How can a small helical protein grip a surface where hydrophobic side chains lie among acids and amides? It must cover the first kind without stranding the second away from water. The target here is a DUF2914 domain-containing protein from Gammaproteobacteria, and the binder has 65 residues. All structures and binding effects below are computed, not measured.

Target sequence: MTKYITHALFSLLLLAVSSVAYSAETVTDSETVLSDNIRRAIITDSIVKREPASDLSNTSISTDVSKVYLFTEVIGKAGTMITHRWFLDGKLEAEVVLKIGGNRWRTNSSKTLDPTMHLGSWQVEVVDEKNHAIALVNFNYGE

Starting binder: DEEEEFFRRIVEKFMNGEFSRRRAYQIYRYAKRYLKTYPVSPLVRELIELFMKLYRKKYGDEDEQ

The binder's first two helices and adjoining loops meet a mix of target strands and loops. Substitutions are always in the binder, and the residues they contact are always the target's. Each variant is made from and compared with the current lead, initially the starting design.

## Variant 1

In helix 2, Arg23 hydrogen-bonds to Asn140, Gln26 lies against Ser121 and Asn138, and Tyr34 bonds to the Ala133 backbone. What follows from p.Arg23Leu, p.Gln26His and p.Tyr34Phe?

Prediction: Predicted affinity falls sharply, and no reliable pose emerges. Leucine and phenylalanine cannot make the old side-chain hydrogen bonds, a possible cause.

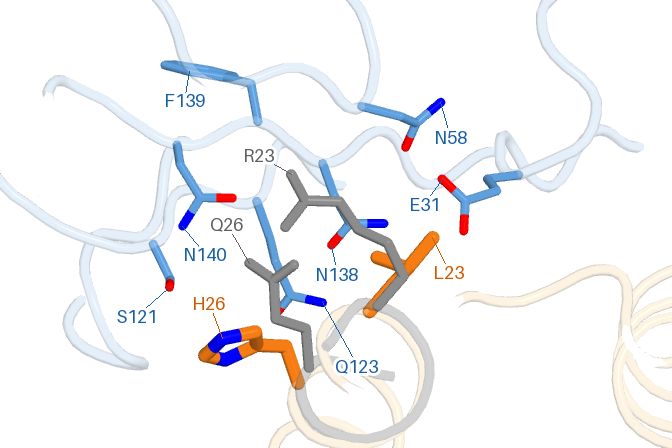
Substitutions p.Arg23Leu and p.Gln26His near target Glu31 and Asn138, with old side chains gray, new ones orange and target residues blue. These views use one predicted model apiece and draw its polar contacts as dashes; some don't hold up in repeat predictions, and the text doesn't count them.

## Variant 2

Tyr30, also in helix 2, hydrogen-bonds to Glu125, while Tyr34 reaches Ala133 and Gln26 touches Ser121. How do p.Gln26His, p.Tyr30Phe and p.Tyr34Phe fare?

Prediction: A large predicted loss, with the binder's placement uncertain. Both rings remain, so their missing hydroxyls may matter, though histidine could also be responsible.

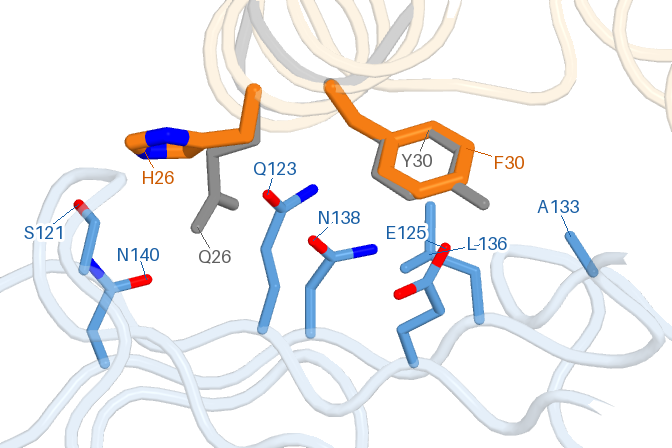
Substitutions p.Gln26His and p.Tyr30Phe near target Gln123 and Glu125.

## Variant 3

Lys13 in helix 1 bonds to the Ser30 backbone, and the two tyrosines bond to Glu125 and Ala133. What about p.Lys13Leu, p.Tyr30Phe and p.Tyr34Leu?

Prediction: Predicted binding is much weaker, without a dependable pose. Three hydrogen-bond donors disappear, and hydrophobic replacements probably cannot compensate.

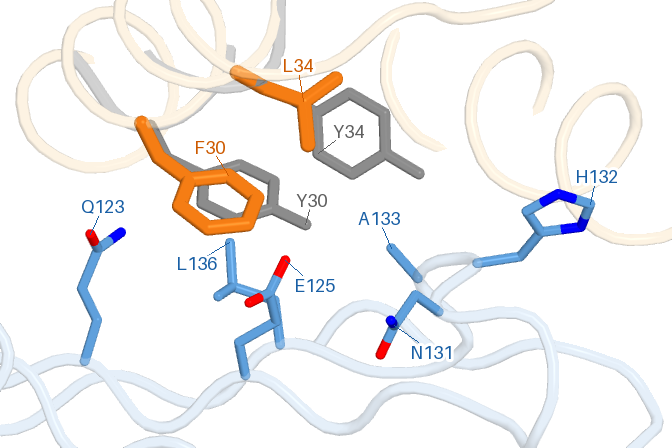
Substitutions p.Tyr30Phe and p.Tyr34Leu near target Glu125 and Ala133.

## Variant 4

Arg23 bonds to Asn140, Tyr30 to Glu125, and loop residue Tyr38 to Arg85. What do p.Arg23Gln, p.Tyr30Phe and p.Tyr38Trp do?

Prediction: They are expected to reduce affinity greatly. Gln23 bonds to Glu31 and Asn58, Phe30 rests on Glu125, Ala133 and Leu136, and Trp38 touches Asn131. All three original bonds are gone, which plausibly outweighs these contacts.

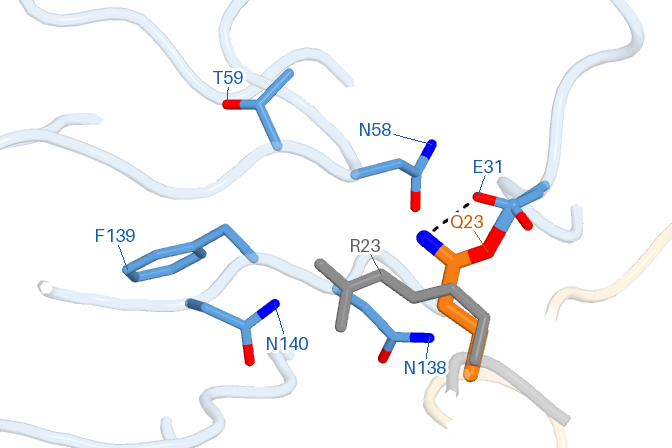
Substitution p.Arg23Gln near target Glu31, Asn58 and Asn140.

## Variant 5

Phe6 in helix 1 covers Val33 and Ala133 through Leu136. Arg9 forms a salt bridge with Asp36, Ser20 bonds to Glu31, and Arg33 touches Phe87. What results from p.Phe6Trp, p.Arg9Val, p.Ser20Val and p.Arg33Ile?

Prediction: Predicted affinity falls steeply, leaving no trustworthy pose. Tryptophan may crowd the hydrophobic patch, and the valines cannot pair with acids.

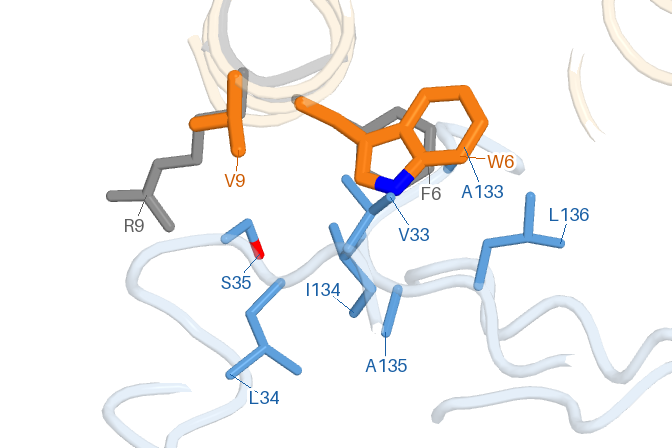
Substitutions p.Phe6Trp and p.Arg9Val near target Val33, Leu34 and Ile134.

## Variant 6

Phe6 sits on that hydrophobic patch, Ser20 holds Glu31 from a loop, and Gln26 meets Asn138. How does binding respond to p.Phe6Gln, p.Ser20Gly and p.Gln26Tyr?

Prediction: The set is predicted to diminish binding severely, and docking is unresolved. An amide is probably a poor cover for nonpolar carbon, while glycine may loosen the loop.

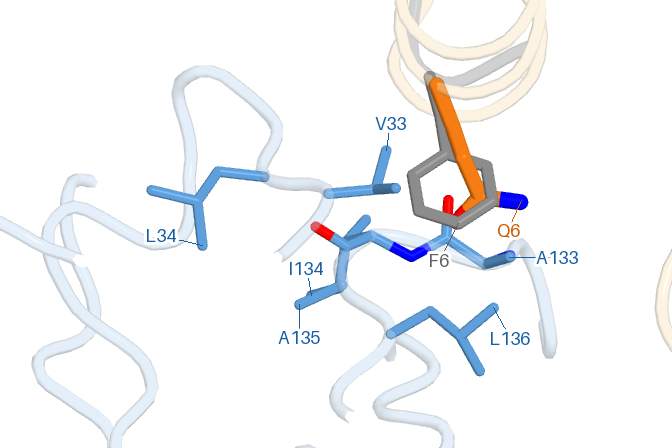
Substitution p.Phe6Gln near target Val33, Ile134 and Leu136.

## Variant 7

Gln26 lies against Ser121 and Asn138, and its backbone bonds to Gln123. What does p.Gln26Leu do alone?

Prediction: It brings a large predicted loss. Leu26 only grazes Ser121 and Gln123, and binder Arg22 loses Asn140 and Glu143. With these neighbors, leucine seems to leave helix 2 poorly seated.

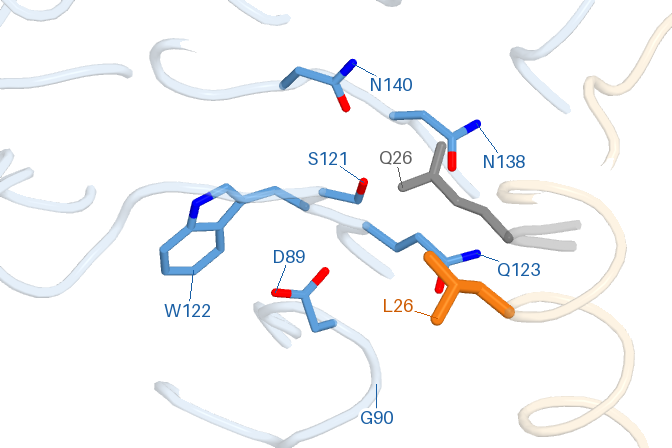
Substitution p.Gln26Leu near target Ser121, Gln123 and Asn138.

## Variant 8

Glu2 touches Asn37, Phe19 rests on Glu31 and Val33, and Tyr30 and Tyr34 bond to Glu125 and Ala133. What follows from p.Glu2Gln, p.Phe19Tyr, p.Tyr30His and p.Tyr34Phe?

Prediction: Predicted binding is far weaker, with no convincing pose. Histidine may fall short of Glu125, but four simultaneous changes obscure the cause.

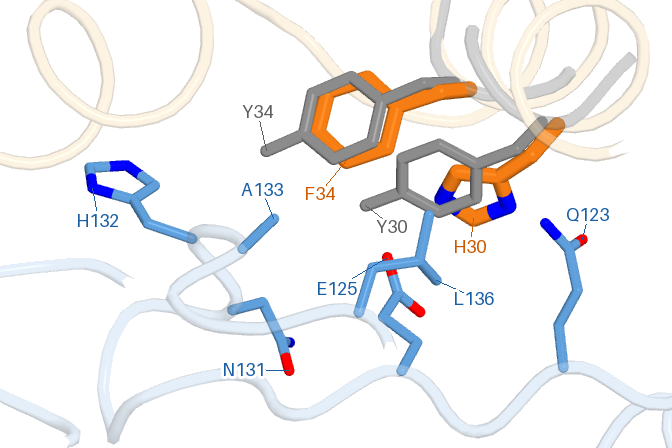
Substitutions p.Tyr30His and p.Tyr34Phe near target Glu125 and Ala133.

## Variant 9

Glu3 touches His132, Lys13 bonds to the Ser30 backbone, and Gln26 meets Ser121. How do p.Glu3Met, p.Lys13Arg and p.Gln26Arg fare?

Prediction: They are expected to reduce affinity heavily, and the complex is poorly defined. Arginine might be too long for position 26, so near the target's strands.

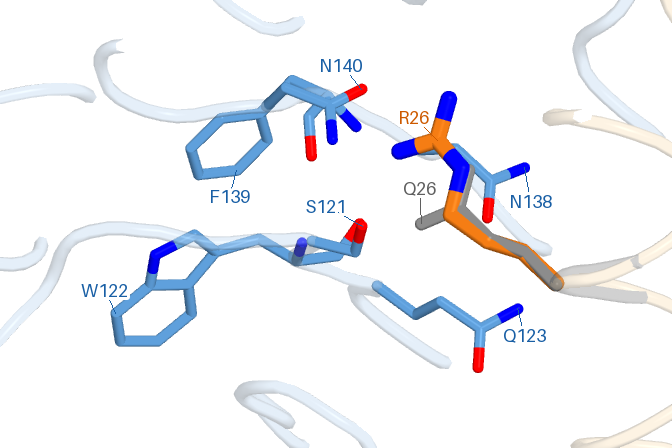
Substitution p.Gln26Arg near target Ser121, Gln123 and Asn138.

## Variant 10

Phe6 and Ile10 share Val33, Arg22 bonds to the Glu143 backbone, and Gln26 contacts Asn138. What about p.Phe6His, p.Ile10Asn, p.Arg22Glu and p.Gln26Arg?

Prediction: The predicted loss is large, and no pose is credible. Polar groups replace the cover over Val33, and Glu22 may repel Glu143.

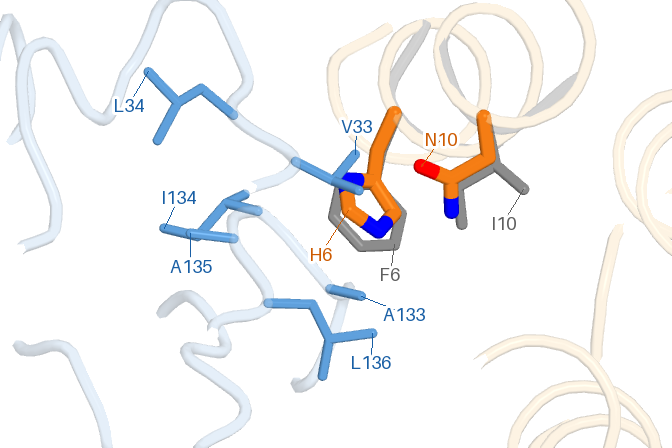
Substitutions p.Phe6His and p.Ile10Asn near target Val33 and Ile134.

## Variant 11

Glu3 contacts His132, Arg9 pairs with Asp36, Phe19 lies on Val33, and Arg22 reaches Glu143. What results from p.Glu3Lys, p.Arg9Gln, p.Phe19Met and p.Arg22Glu?

Prediction: Predicted affinity falls a long way, without a settled pose. Removing two positive charges beside target acids is a likely contributor.

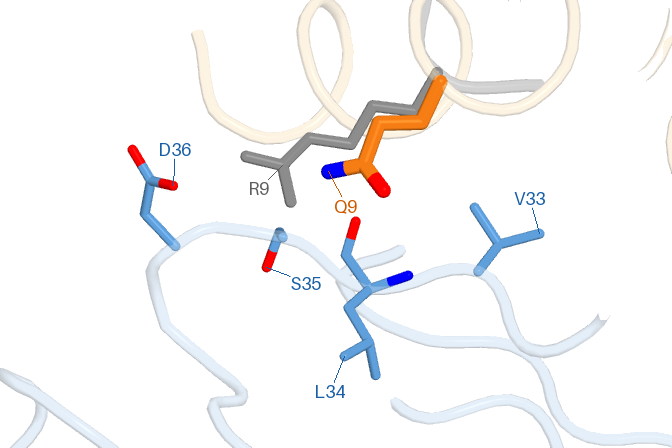
Substitution p.Arg9Gln near target Leu34 and Asp36.

## Variant 12

Phe6 spans the hydrophobic patch, Arg23 bonds to Asn140, and Tyr30 to Glu125. What do p.Phe6Val, p.Arg23Lys and p.Tyr30His do?

Prediction: Together they are predicted to diminish binding greatly, and placement is unreliable. Valine is hydrophobic but perhaps too small to span the patch.

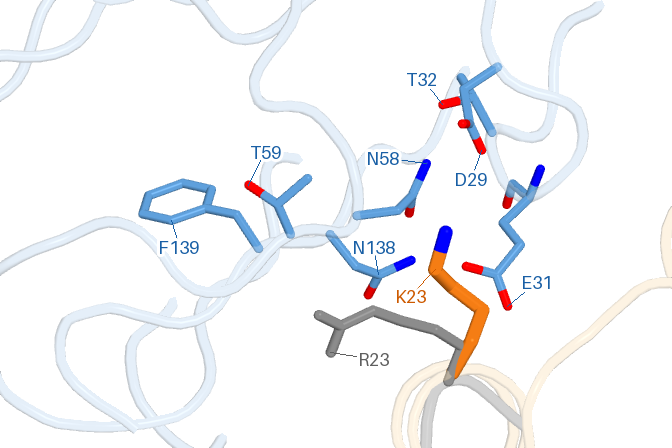
Substitution p.Arg23Lys near target Glu31, Asn58 and Asn138.

## Variant 13

Phe19, in the loop between helices 1 and 2, rests on Glu31 and Val33. What is the effect of p.Phe19Tyr?

Prediction: Predicted binding is much weaker, with no clear pose. One added hydroxyl suffices, perhaps through crowding or burial without a partner. This change could by itself account for variant 8.

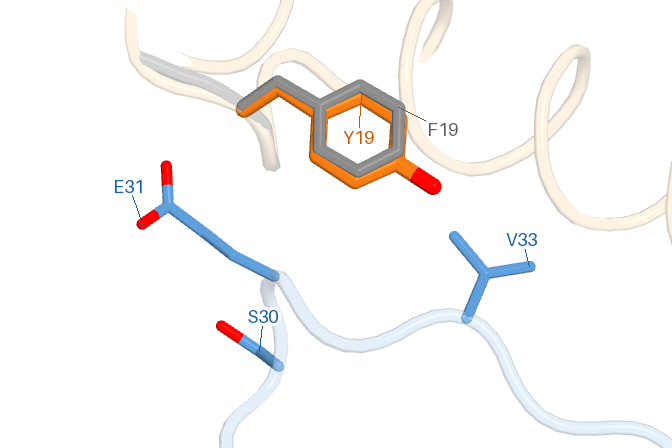
Substitution p.Phe19Tyr near target Ser30, Glu31 and Val33.

## Variant 14

Ser20 bonds to Glu31, Gln26 touches Ser121 and Asn138, and Arg33 lies on Phe87. How do p.Ser20Thr, p.Gln26Asn and p.Arg33Glu fare?

Prediction: A large predicted loss. Thr20 keeps the Glu31 bonds and Asn26 lies against Gln123, but Glu33 finds no lasting partner, and binder Arg23 releases Asn140. Losing the Phe87 contact may contribute.

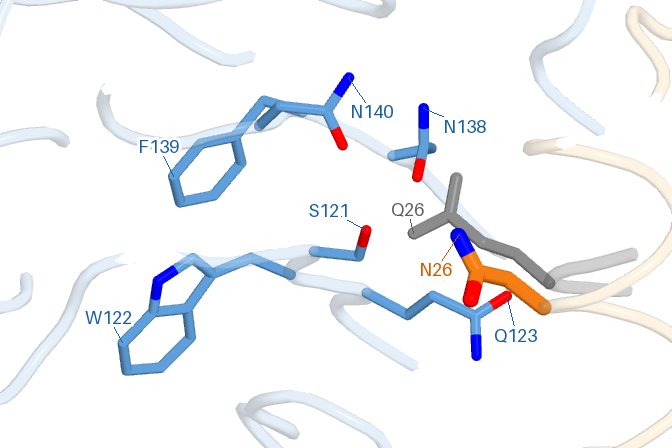
Substitution p.Gln26Asn near target Ser121, Gln123 and Asn138.

## Variant 15

Arg23 stretches from Glu31 to Asn140, Gln26 meets Ser121, Ile27 only brushes Gln123, Leu136 and Asn138, and Lys57 in helix 3 has no stable partner. What follows from p.Arg23Asn, p.Gln26Leu, p.Ile27Asn and p.Lys57Glu?

Prediction: Predicted affinity rises, and this becomes the current lead. Asn23 bonds to Glu31 and Asn138, and Asn27 to Gln123 and Asn138. Leu26 now settles on Ser121 and Gln123, while Glu57 stays clear. Since leucine alone is unfavorable, its companions must change the balance, probably through short amides that both donate and accept hydrogen bonds.

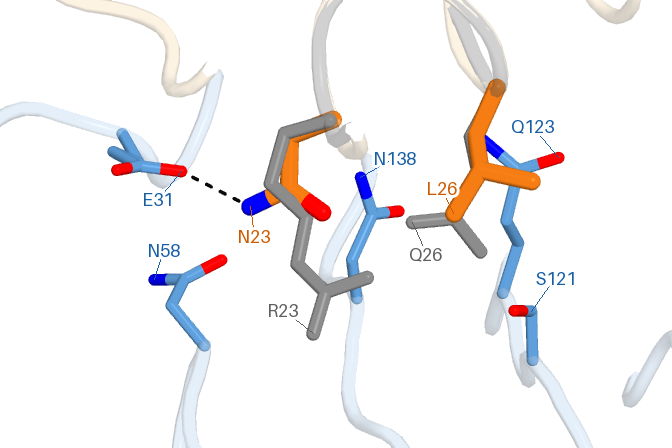
Substitutions p.Arg23Asn and p.Gln26Leu near target Glu31, Gln123 and Asn138.

## Variant 16

Glu2 in helix 1 touches Asn37 and sits near Asp128. What does p.Glu2Gln do alone?

Prediction: It is expected to enhance affinity and is carried into the current lead. Gln2 bonds to the backbone at Asp36 and Asn37. The amide likely relieves repulsion from Asp128 while adding a donor, a benefit not apparent in variant 8.

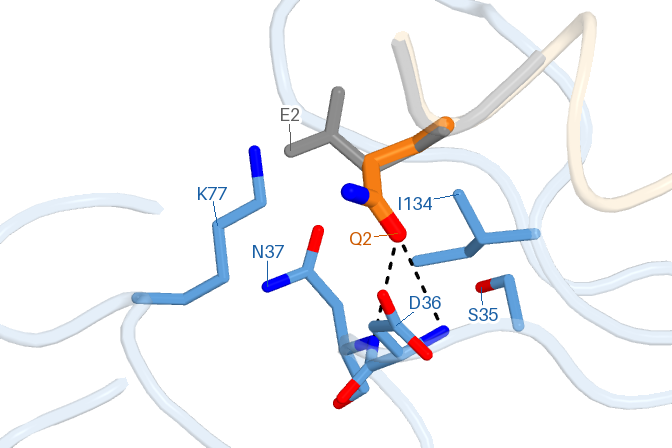
Substitution p.Glu2Gln near target Ser35, Asp36 and Asn37.

## Variant 17

Loop residue Glu18 lies at the fringe of Ser30 and Glu31. How does binding respond to p.Glu18Arg?

Prediction: Predicted affinity is essentially unchanged, so the current lead keeps Glu18. Arg18 hardly reaches either residue, which probably explains why reversing the charge matters little.

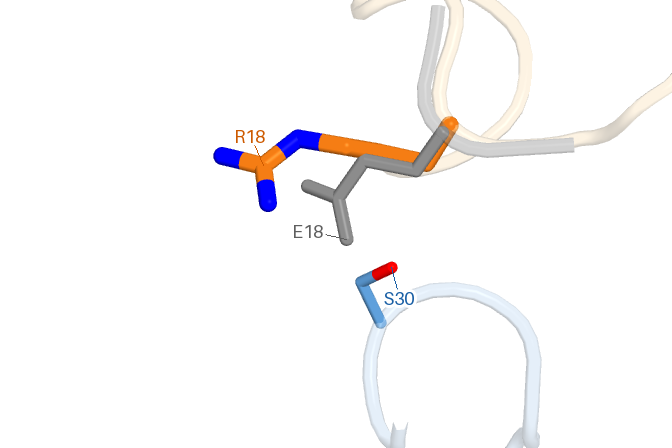
Substitution p.Glu18Arg near target Ser30.

## Variant 18

Leu26 rests on Ser121, Tyr30 bonds to Glu125 and covers Leu136, and Glu46 in helix 3 has no steady contact. What results from p.Leu26Asn, p.Tyr30Trp and p.Glu46Lys?

Prediction: A predicted gain, making this the current lead. Asn26 bonds to Ser121, as does binder Arg22. Trp30 keeps a bond to Glu125 and adds Ala133, while Lys46 stays off the target. Indole's NH donor and broad ring plausibly suit this spot, though no substitution is isolated. Asn26 also appears in variant 14, so its value may depend on context.

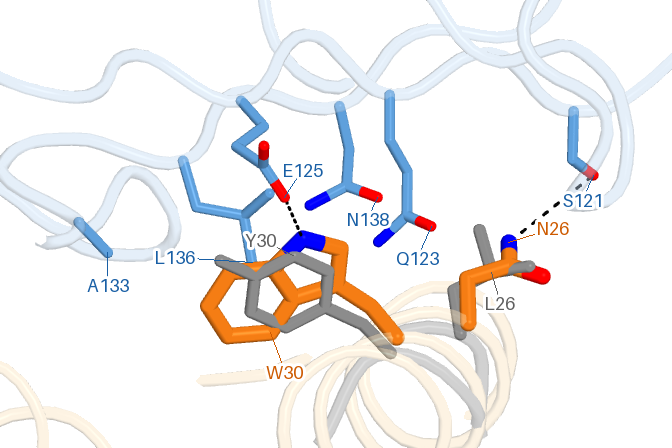
Substitutions p.Tyr30Trp and p.Leu26Asn near target Ser121, Glu125 and Leu136.

## What the target asks of a binder

The best design is variant 18, with far stronger predicted binding than the start and a confidently modelled interface. It carries p.Glu2Gln, p.Arg23Asn, p.Gln26Asn, p.Ile27Asn, p.Tyr30Trp, p.Glu46Lys and p.Lys57Glu.

Final binder: DQEEEFFRRIVEKFMNGEFSRRNAYNNYRWAKRYLKTYPVSPLVRKLIELFMKLYREKYGDEDEQ

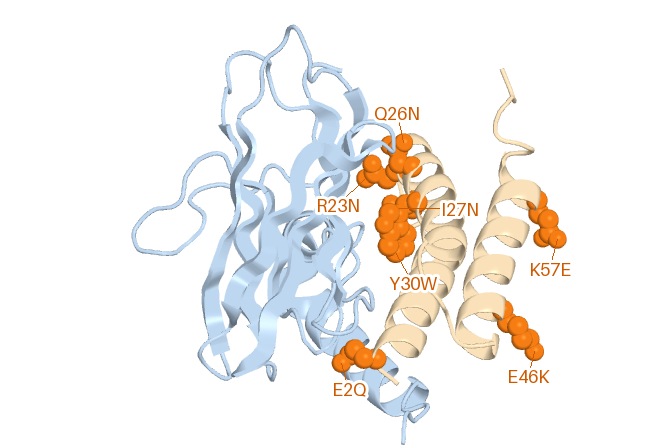
The final complex, with the target pale blue, the binder pale orange and side chains that differ from the start as orange spheres.

The predictions favor hydrophobic cover for target Val33 and its surroundings from binder Phe6, Ile10 and Phe19, with a neutral amide at binder position 2. Along helix 2, they favor asparagines at 23, 26 and 27 facing target Glu31, Ser121, Gln123 and Asn138, and a large aromatic donor at 30 for target Glu125. The best design also retains Arg9, Ser20 and Arg22 against target acids, Lys13 and Tyr34 against target backbone, Arg33 on target Phe87, and Tyr38 bonded to target Arg85.

The predictions disfavor an acid at binder position 2, tyrosine at 19, and leucine at 26 among its original neighbors. Removing the donors at 30 and 34, or replacing Phe6, also looks costly, although that evidence comes only from combined substitutions.